Minibinder substitutions against 2-succinyl-6-hydroxy-2,4-cyclohexadiene-1-carboxylate synthase and their predicted effects

The target is 2-succinyl-6-hydroxy-2,4-cyclohexadiene-1-carboxylate synthase from Bacillales; the sequence shown may be one domain of it.

Target sequence: MNCLVTNGNIYYDIVGSGFPILIIHSMGTDHRSMKTWIEPIFENIQGYQRIYIDLPAHGLSFIDENLKSSDDILLNILDFIDKTIPNQAFSLIGFSFGGYLAQGVLHQKHKKVKSICLLATALHLKERSLPKKIVFTKDEALLNGLDPDIRKAFETLIIYQNKENLSYFLNEIQPGRLLANKSFLMSNWRETGYFLSEEPFNDVSKLPHPALIILGKQDSICGYKDHFYLLEKFPNATFAILDQAGHMIQIEKRKIVQGLIKDWLIRSHAVCVSK

Starting minibinder: MDLRDLIREYFDAFGFDSSSFSSSSFSFDGMSSSEERQEKYEYFKELAEDAFEAFIRRYNGNGDPDSLTPEQQEEFDEFVKLVLRQFEYWLKLL

Folding the sequences together gives this model.
Amino acid sequence: MNCLVTNGNIYYDIVGSGFPILIIHSMGTDHRSMKTWIEPIFENIQGYQRIYIDLPAHGLSFIDENLKSSDDILLNILDFIDKTIPNQAFSLIGFSFGGYLAQGVLHQKHKKVKSICLLATALHLKERSLPKKIVFTKDEALLNGLDPDIRKAFETLIIYQNKENLSYFLNEIQPGRLLANKSFLMSNWRETGYFLSEEPFNDVSKLPHPALIILGKQDSICGYKDHFYLLEKFPNATFAILDQAGHMIQIEKRKIVQGLIKDWLIRSHAVCVSK
Amino acid sequence: MDLRDLIREYFDAFGFDSSSFSSSSFSFDGMSSSEERQEKYEYFKELAEDAFEAFIRRYNGNGDPDSLTPEQQEEFDEFVKLVLRQFEYWLKLL
Repeated sequence: MNCLVTNGNIYYDIVGSGFPILIIHSMGTDHRSMKTWIEPIFENIQGYQRIYIDLPAHGLSFIDENLKSSDDILLNILDFIDKTIPNQAFSLIGFSFGGYLAQGVLHQKHKKVKSICLLATALHLKERSLPKKIVFTKDEALLNGLDPDIRKAFETLIIYQNKENLSYFLNEIQPGRLLANKSFLMSNWRETGYFLSEEPFNDVSKLPHPALIILGKQDSICGYKDHFYLLEKFPNATFAILDQAGHMIQIEKRKIVQGLIKDWLIRSHAVCVSK
Repeated sequence: MDLRDLIREYFDAFGFDSSSFSSSSFSFDGMSSSEERQEKYEYFKELAEDAFEAFIRRYNGNGDPDSLTPEQQEEFDEFVKLVLRQFEYWLKLL
């Protein structure tokens, strides 16, 4: 499905019915990186409408020349929300850069957002405290058969570099890498427009929203050390740092991540019913 | 040329048709039925269509491949080869 927004279109997929959950993928991926492993969570859970978007300049979401910043991306996500779920409360799931944008959505729509799930999230932070890059398993024979571009991305994002995780990567991550608008994403917008002009939560001490924050202990992209302030901002949070997981926590620790999301849904349901 | 016709032409040239994936002689580790092979083929075909549309729309908002310049057509042809090689590798793994 397509929604016309301020600077182009947002492609989206809806599964199920009931309380809306907006699900935001990471930079350089698309909705396939979220839908494939999140949908199994809902096999025996009813009453949620899952809304998977492709971010502006990703997947089948095309942009005009006026989109130049994360502020513009956020504006187009807010326009999408107003057009597709007008006057409705909703929850957020955001991965990495999509987690940063989810924080922006919560900041702008705090009364409509009922709960938030942040997965390996990026922060409003110029310099990151990253763990040393560590690889625990490497199947050289498997990796030698890969296209060099795929191999480089897989080796950057995955620390257990085996056949099972390569299969998840090729099925879930690589599709969005093929579709991504590299001319925009590789442009200077990261230097001039990556940070939101309004820092999320700079005007509040605490947010009562049920929250889930999951980080990888070996995440050399977003890290985990800078995120502890979120525990103070969200007094009703589950905060987890998963050992033996890099940036792709949903690939390397899938069952644990899915189980924590199920718990977050239960806590979120209590809030949604009270409204 | 219709985008679907272009994809069929490249898939036929590389031997990626639905009959190839329904054959018992072509196996993905642990796949045992022609239905599973056909579903995988349709998934890859849909993904290829999406990728080719996204590539063309960087240059032309209507997604018409006939509107590409000769230089853009060369870039697109190389992209198509890349996508098909990735699918061939993926099929051998899965």

Every structure and every binding outcome described here was computed, and nothing was measured.

Trial 1. The substitution was K40L, on helix 3 of the binder. Binding to the target after K40L was predicted to be unchanged, tentatively. The binder's Lys40 had no lasting contact with the target, and Leu40 found none either. There were small shifts elsewhere: the binder's Gln86 lost its hydrogen bond to the target's Gln174, while the binder's Tyr89 traded packing on Gly145 for packing on Ile150 and a hydrogen bond to the backbone of Asp147. A side chain that touches nothing probably has little to lose when it is replaced. K40L was not carried forward, so the starting design remained the best design so far.

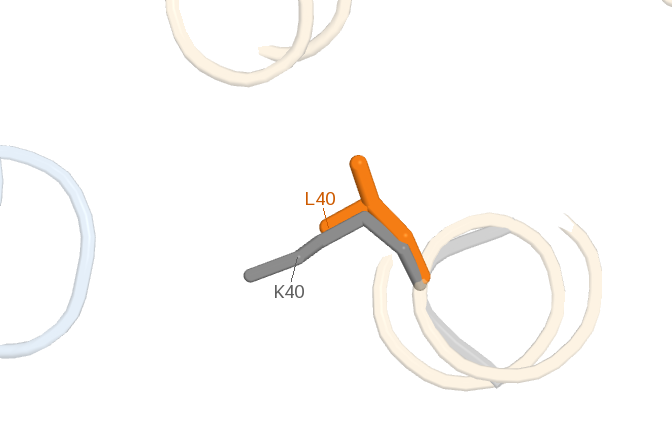
Close-up of K40L, with the old side chain gray, the new one orange and target residues blue wherever they are drawn; here none is close enough to appear. The close-ups each come from a single predicted structure, whose polar contacts are dashed; only those that persist from model to model count as bonds in the text.

Trial 2. The substitution was R58M, also on helix 3. With R58M made, binding to the target was predicted to be poorer than with the best design so far. The binder's Arg58 had packed on the target's Asn181 and made a hydrogen bond to the backbone of Ala180. For Met58 the model gave no placement reliable enough to read contacts from. A likely reason is polarity: methionine is long enough to cover a surface, but it lacks arginine's charge and its ability to donate hydrogen bonds. R58M was dropped.

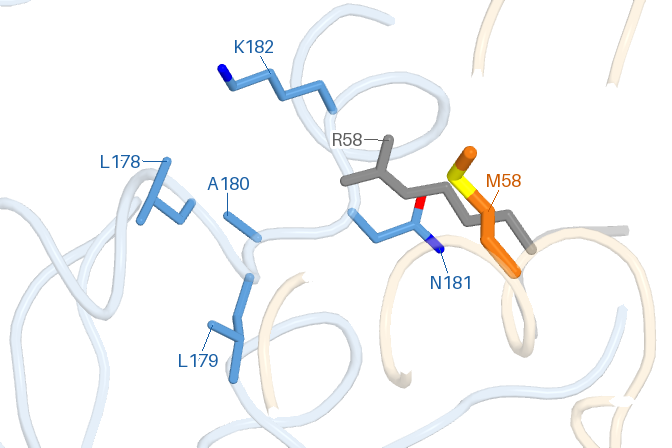
Close-up of R58M, laid onto the earlier design's pose, with the target's Leu178, Leu179, Ala180, Asn181 and Lys182.

Trial 3. The substitution was E53R, a reversal of charge on helix 3. For E53R against the target, the prediction was no real effect. Neither the binder's Glu53 nor the new Arg53 held a steady contact with the target, which probably explains why even a reversed charge mattered so little. One thing did change nearby: the binder's Arg58 lost its hydrogen bond to the backbone of the target's Ala180. Since the ranking barely moved, that single bond is unlikely to be the whole value of Arg58. E53R was not kept.

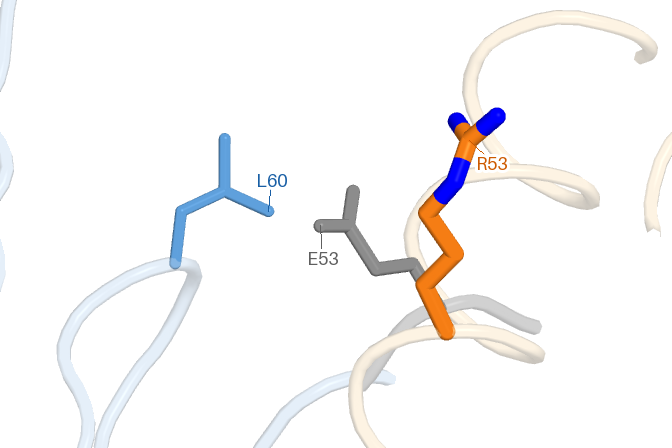
Close-up of E53R, with the target's Leu60.

Trial 4. The substitution was R57E, next to Arg58 on helix 3. Variant R57E behaved, in the predictions, as a severely compromised binder. The binder's Arg57 had packed on the target's Phe62, and no dependable position could be assigned to Glu57. The plausible reason is charge: a positive side chain sits comfortably against an aromatic ring, whereas a negative one generally does not. The substitution was discarded.

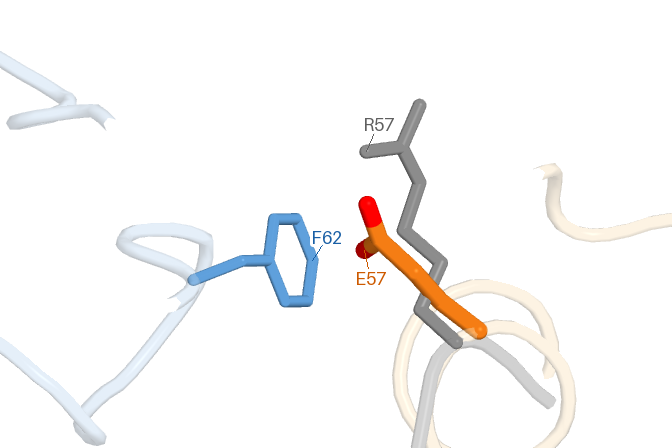
Close-up of R57E, laid onto the earlier design's pose, with the target's Phe62.

Trial 5. The substitution was L47E, in the middle of helix 3. Against the target, the L47E variant was predicted to perform far worse than the best design so far. The binder's Leu47 had packed on the target's Pro175, one greasy surface against another. The model could not settle on a trustworthy arrangement for Glu47. Putting a charged group where a nonpolar contact had been probably cost that packing and offered proline nothing in return. L47E was dropped.

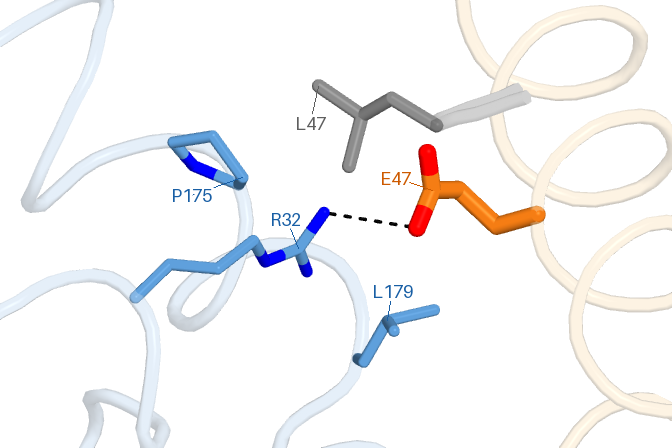
Close-up of L47E, with the target's Arg32, Pro175 and Leu179.

Trial 6. Two substitutions were made together, R57P and R58N, on helix 3. Binding to the target after this pair was predicted to be reduced, tentatively. Before the change, the binder's Arg57 packed on the target's Phe62, while Arg58 packed on Asn181 and made a hydrogen bond to the backbone of Ala180. Neither Pro57 nor Asn58 could be placed with confidence. Proline tends to disrupt a helix, which may have contributed, but the pair was tested only as a pair and the loss cannot be divided between them. Neither was carried forward.

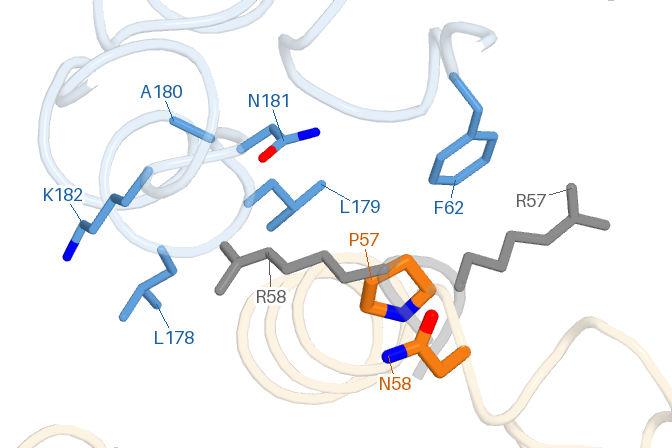
Close-up of R57P and R58N, laid onto the earlier design's pose, with the target's Phe62, Leu178, Leu179, Ala180, Asn181 and Lys182.

Trial 7. The substitution was Q86R, on helix 4 of the binder. With Q86R made, binding to the target was predicted to be far poorer. The binder's Gln86 had packed on the target's Ile150 and made a hydrogen bond to the side chain of Gln174. Arg86 had no credible placement. Arginine can also form hydrogen bonds, so polarity alone does not account for the drop; its greater length and its charge are the likelier problem beside a nonpolar isoleucine. Gln86 stayed.

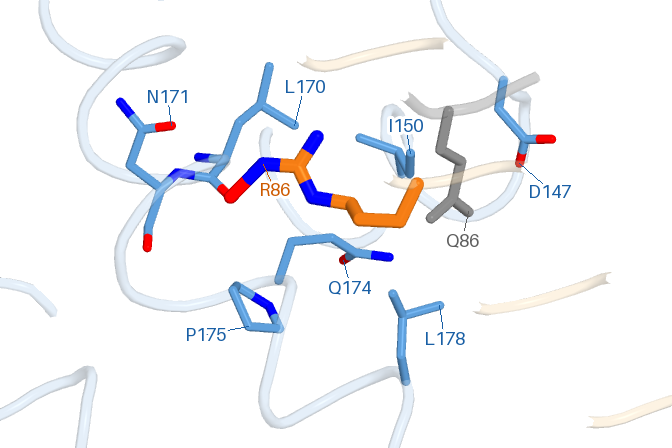
Close-up of Q86R, with the target's Asp147, Ile150, Leu170, Asn171, Gln174, Pro175 and Leu178.

Trial 8. The substitution was R58G, a return to the helix 3 position changed in trials 2 and 6. For R58G against the target, the prediction was unfavorable. The binder's Arg58 again gave up its packing on the target's Asn181 and its hydrogen bond to the backbone of Ala180, and the region around Gly58 was not modelled with any certainty. Glycine has no side chain with which to replace either contact, which is probably reason enough. The substitution was rejected.

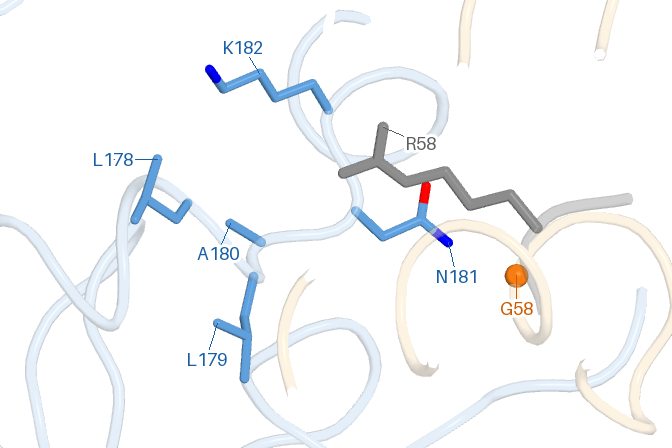
Close-up of R58G, laid onto the earlier design's pose, with the target's Leu178, Leu179, Ala180, Asn181 and Lys182.

Trial 9. The substitution was Q86S, at the helix 4 position of trial 7. Variant Q86S behaved, in the predictions, as an improved binder. Ser86 kept the hydrogen bond to the target's Gln174 but gave up the packing on Ile150. Meanwhile the binder's Leu82, on the same helix, came to pack on the target's Asp149, Ile150 and Leu178, though the binder's Tyr43 lost its hydrogen bond to the backbone of Asn171. A smaller polar side chain may have left room for Leu82 to settle in. Q86S was carried forward, and the design containing it became the best design so far.

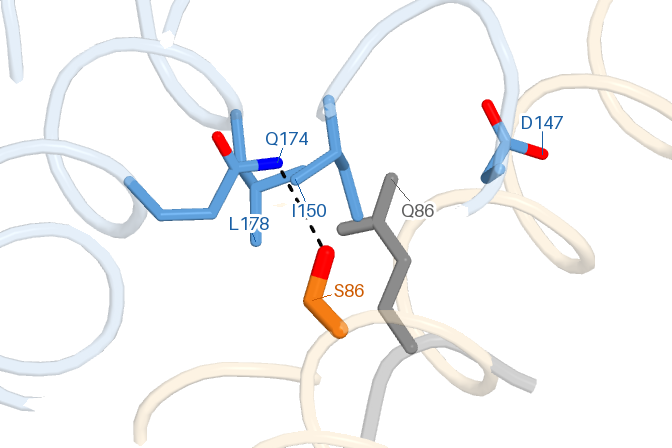
Close-up of Q86S, with the target's Asp147, Ile150, Gln174 and Leu178.

Trial 10. The substitution was S86V, made on the new Ser86. Against the target, the S86V variant was predicted to perform far worse than the best design so far. Ser86 had made a hydrogen bond to the target's Gln174, and Val86 could not be positioned reliably. Valine is still fairly small, but its side chain cannot form hydrogen bonds, so the likely loss is the polar partner for Gln174. Ser86 was retained.

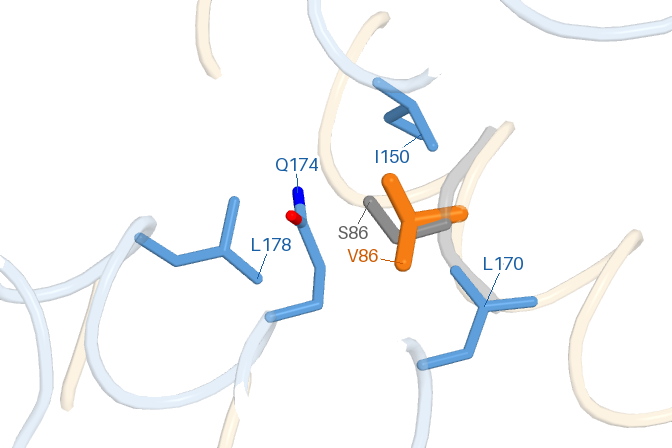
Close-up of S86V, laid onto the earlier design's pose, with the target's Ile150, Leu170, Gln174 and Leu178.

Trial 11. The substitution was L82I, on helix 4. Binding to the target after L82I was predicted to be strongly reduced, though tentatively. The binder's Leu82 had packed on the target's Asp149, Ile150 and Leu178; Ile82 was left without a believable pose. The two residues match in size and polarity, so only the shape of the side chain is left as a candidate cause, and the contacts do not settle the matter. L82I was not kept.

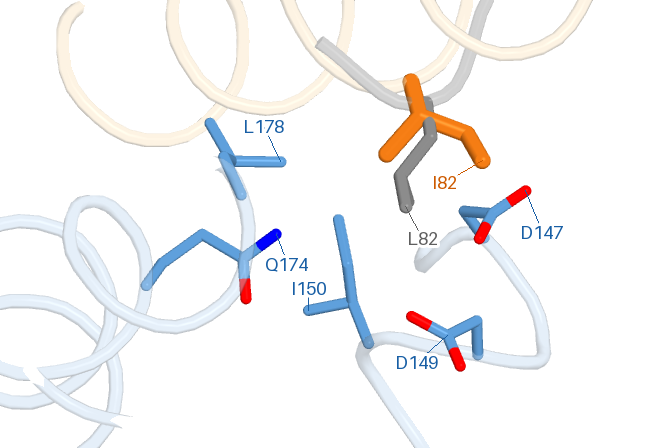
Close-up of L82I, with the target's Asp147, Asp149, Ile150, Gln174 and Leu178.

Trial 12. The substitution was Y89D, near the end of helix 4. With Y89D made, binding to the target was predicted to be poorer. The binder's Tyr89 had packed on the target's Gly145, Leu146, Asp147 and Ile150, with hydrogen bonds to the backbone of Gly145 and Asp147. Asp89 kept the packing on Leu146 and Ile150 and the bond to the backbone of Asp147. The binder's Tyr43 and Lys92 each gained a backbone hydrogen bond, to Asn171 and Gly145, but Leu82 lost its packing on Asp149 and Ile150. The smaller, charged aspartate probably could not replace the broad aromatic surface. Tyr89 stayed.

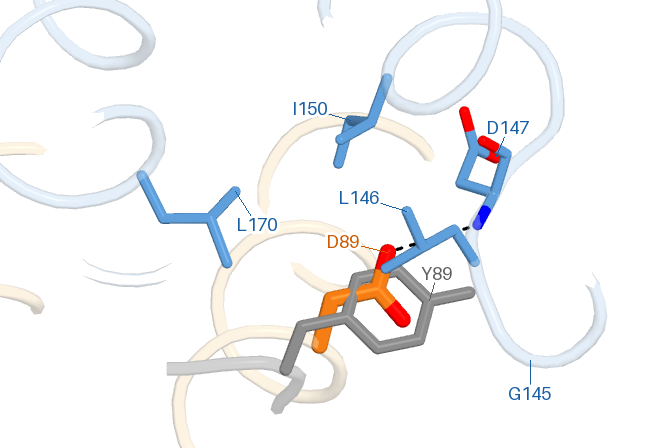
Close-up of Y89D, with the target's Gly145, Leu146, Asp147, Ile150 and Leu170.

Trial 13. Two substitutions were made together, L82Y and W90Y, both on helix 4. For this pair against the target, the prediction was favorable. Tyr82 kept Leu82's packing on the target's Asp149, Ile150 and Leu178, extended it to Asp147, and added hydrogen bonds to Asp149, Gln174 and Arg177. Tyr90 kept Trp90's packing on the target's Leu170 and Asn171 and added Ser167. The binder's Lys40 and Tyr43 also gained hydrogen bonds, to Asn171 and Arg32, while Phe79 and Arg85 lost their packing on Leu178 and Asp147. Tyrosine's mix of ring and hydroxyl plausibly suits this partly polar surface, but no trial separated the two changes. Both were carried forward into the new best design so far.

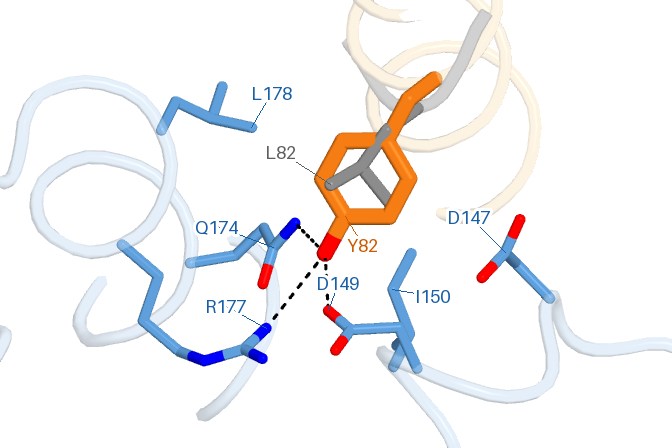
Close-up of L82Y, with the target's Asp147, Asp149, Ile150, Gln174, Arg177 and Leu178.

Trial 14. Two substitutions were made together, Y82Q and V83L, neighbors on helix 4. The variant with Y82Q and V83L behaved, in the predictions, as a severely compromised binder. Gln82 kept only marginal contact with the target's Asp147, Asp149, Ile150, Gln174 and Leu178, and Tyr82's hydrogen bonds to Asp149, Gln174 and Arg177 were gone. Leu83 packed on the target's Leu178 just as Val83 had. The missing aromatic ring at position 82 is the more visible loss, but the pair was never split, so V83L cannot be cleared. Neither was kept.

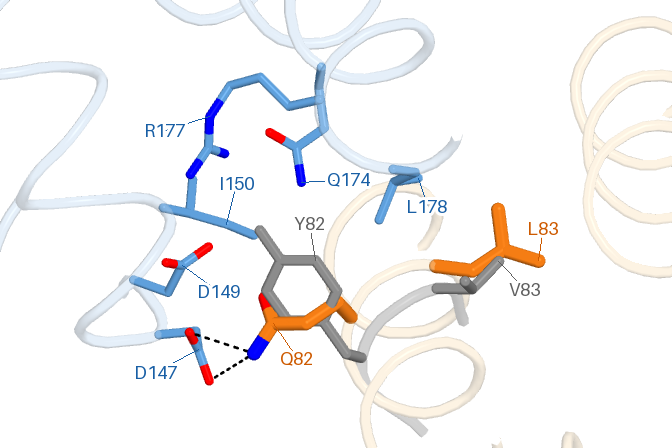
Close-up of Y82Q and V83L, with the target's Asp147, Asp149, Ile150, Gln174, Arg177 and Leu178.

Trial 15. Two substitutions were made together, Y43D on helix 3 and F79I on helix 4. Against the target, this variant was predicted to perform far worse than the best design so far. The binder's Tyr43 had made a hydrogen bond to the target's Arg32, and Phe79 had only grazed Leu178. Neither replacement could be located with confidence. An aspartate might look suited to Arg32 on charge alone, yet both changes also removed an aromatic ring, which may be what mattered. How much each contributed is unknown, and both were dropped.

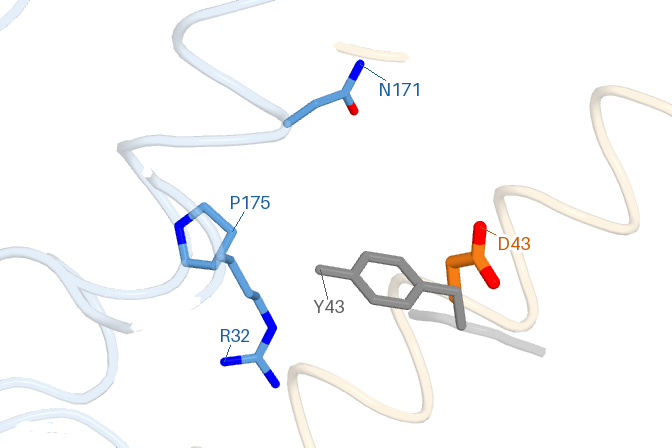
Close-up of Y43D, with the target's Arg32, Asn171 and Pro175.

Trial 16. The substitution was A51L, on helix 3. Binding to the target after A51L was predicted to be strongly reduced, though tentatively. The binder's Ala51 had packed on the target's Leu179, and Leu51 packed on both Leu178 and Leu179. The gain was local, however: the binder's Lys40 lost its hydrogen bond to Asn171, Tyr43 lost its bond to Arg32, and Arg58 lost its packing on Asn181. The likely reason is size, with a bulkier side chain disturbing its neighbors' contacts. Ala51 stayed.

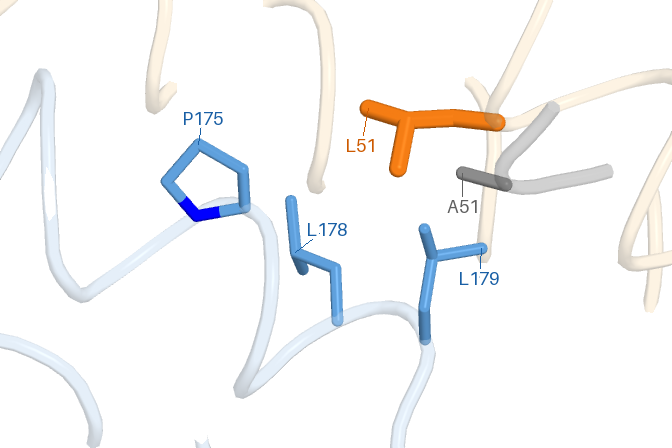
Close-up of A51L, with the target's Pro175, Leu178 and Leu179.

Trial 17. The substitution was L47V, at the helix 3 position of trial 5. With L47V made, binding to the target was predicted to be better. Val47 kept Leu47's packing on the target's Pro175 and added Arg32. Around it, the binder's Asp50 began to pack on Leu179, and Tyr43 exchanged its hydrogen bond to Arg32 for packing on that residue and a hydrogen bond to the backbone of Asn171. A slightly smaller nonpolar side chain may have allowed a closer fit here. L47V was carried forward.

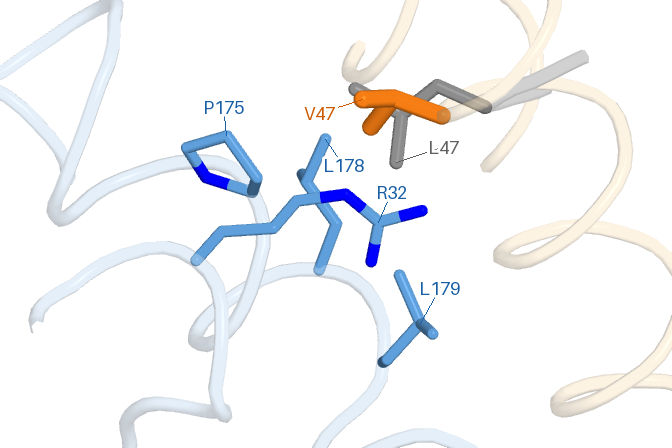
Close-up of L47V, with the target's Arg32, Pro175, Leu178 and Leu179.

The best design overall was the one from trial 17, which carries L47V, L82Y, Q86S and W90Y and was predicted to bind far better than the starting design.

Final design: MDLRDLIREYFDAFGFDSSSFSSSSFSFDGMSSSEERQEKYEYFKEVAEDAFEAFIRRYNGNGDPDSLTPEQQEEFDEFVKYVLRSFEYYLKLL

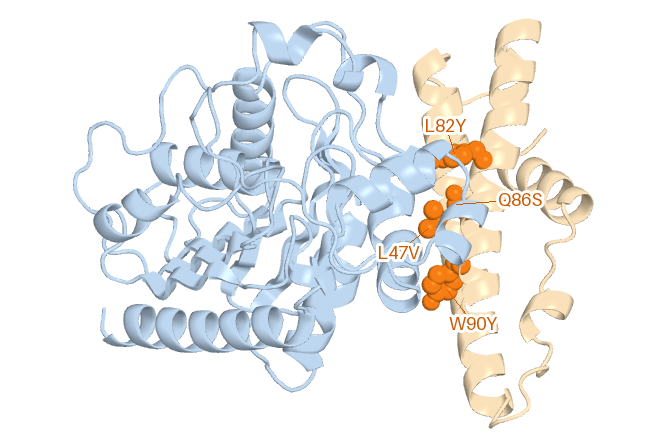
The whole final complex, with the target pale blue, the binder pale orange, and the side chains that differ from the starting design shown as orange spheres.

What this target wants from a binder, as far as the predictions go, is two helices with different jobs. On helix 3, they favor a compact nonpolar residue at 47 against the target's Pro175 and Arg32, with valine ahead of leucine and glutamate strongly disfavored. Position 51 favors a small alanine beside Leu179. Arginine is favored at 57, against Phe62, and at 58, near Gly59, Leu179 and Asn181; every replacement tried at either position ranked lower, although the proline and asparagine were only tested together. In the final model, Glu46 and Asp50 form salt bridges with the target's Arg32, but neither was varied.

On helix 4, position 86 favors a small side chain that can hydrogen-bond with Gln174: serine ranked above glutamine, while arginine and valine fell far behind. Position 89 favors tyrosine over aspartate, next to Leu146, Asp147 and Ile150. Tyrosine also looks well suited to 82, where it reaches Asp149, Gln174 and Arg177, and to 90, against Ser167, Leu170 and Asn171, though its arrival at both in one step leaves their separate contributions open. Keeping the aromatic residues at 43 and 79 seems prudent, with the same caution about a paired test.

The predictions advise against charge where the contact is nonpolar, bulk where the helices sit close, and loss of aromatic rings along helix 4. Positions 40 and 53 looked tolerant when tested, but Lys40 later gained a hydrogen bond to Asn171, so its tolerance may not hold in the final design.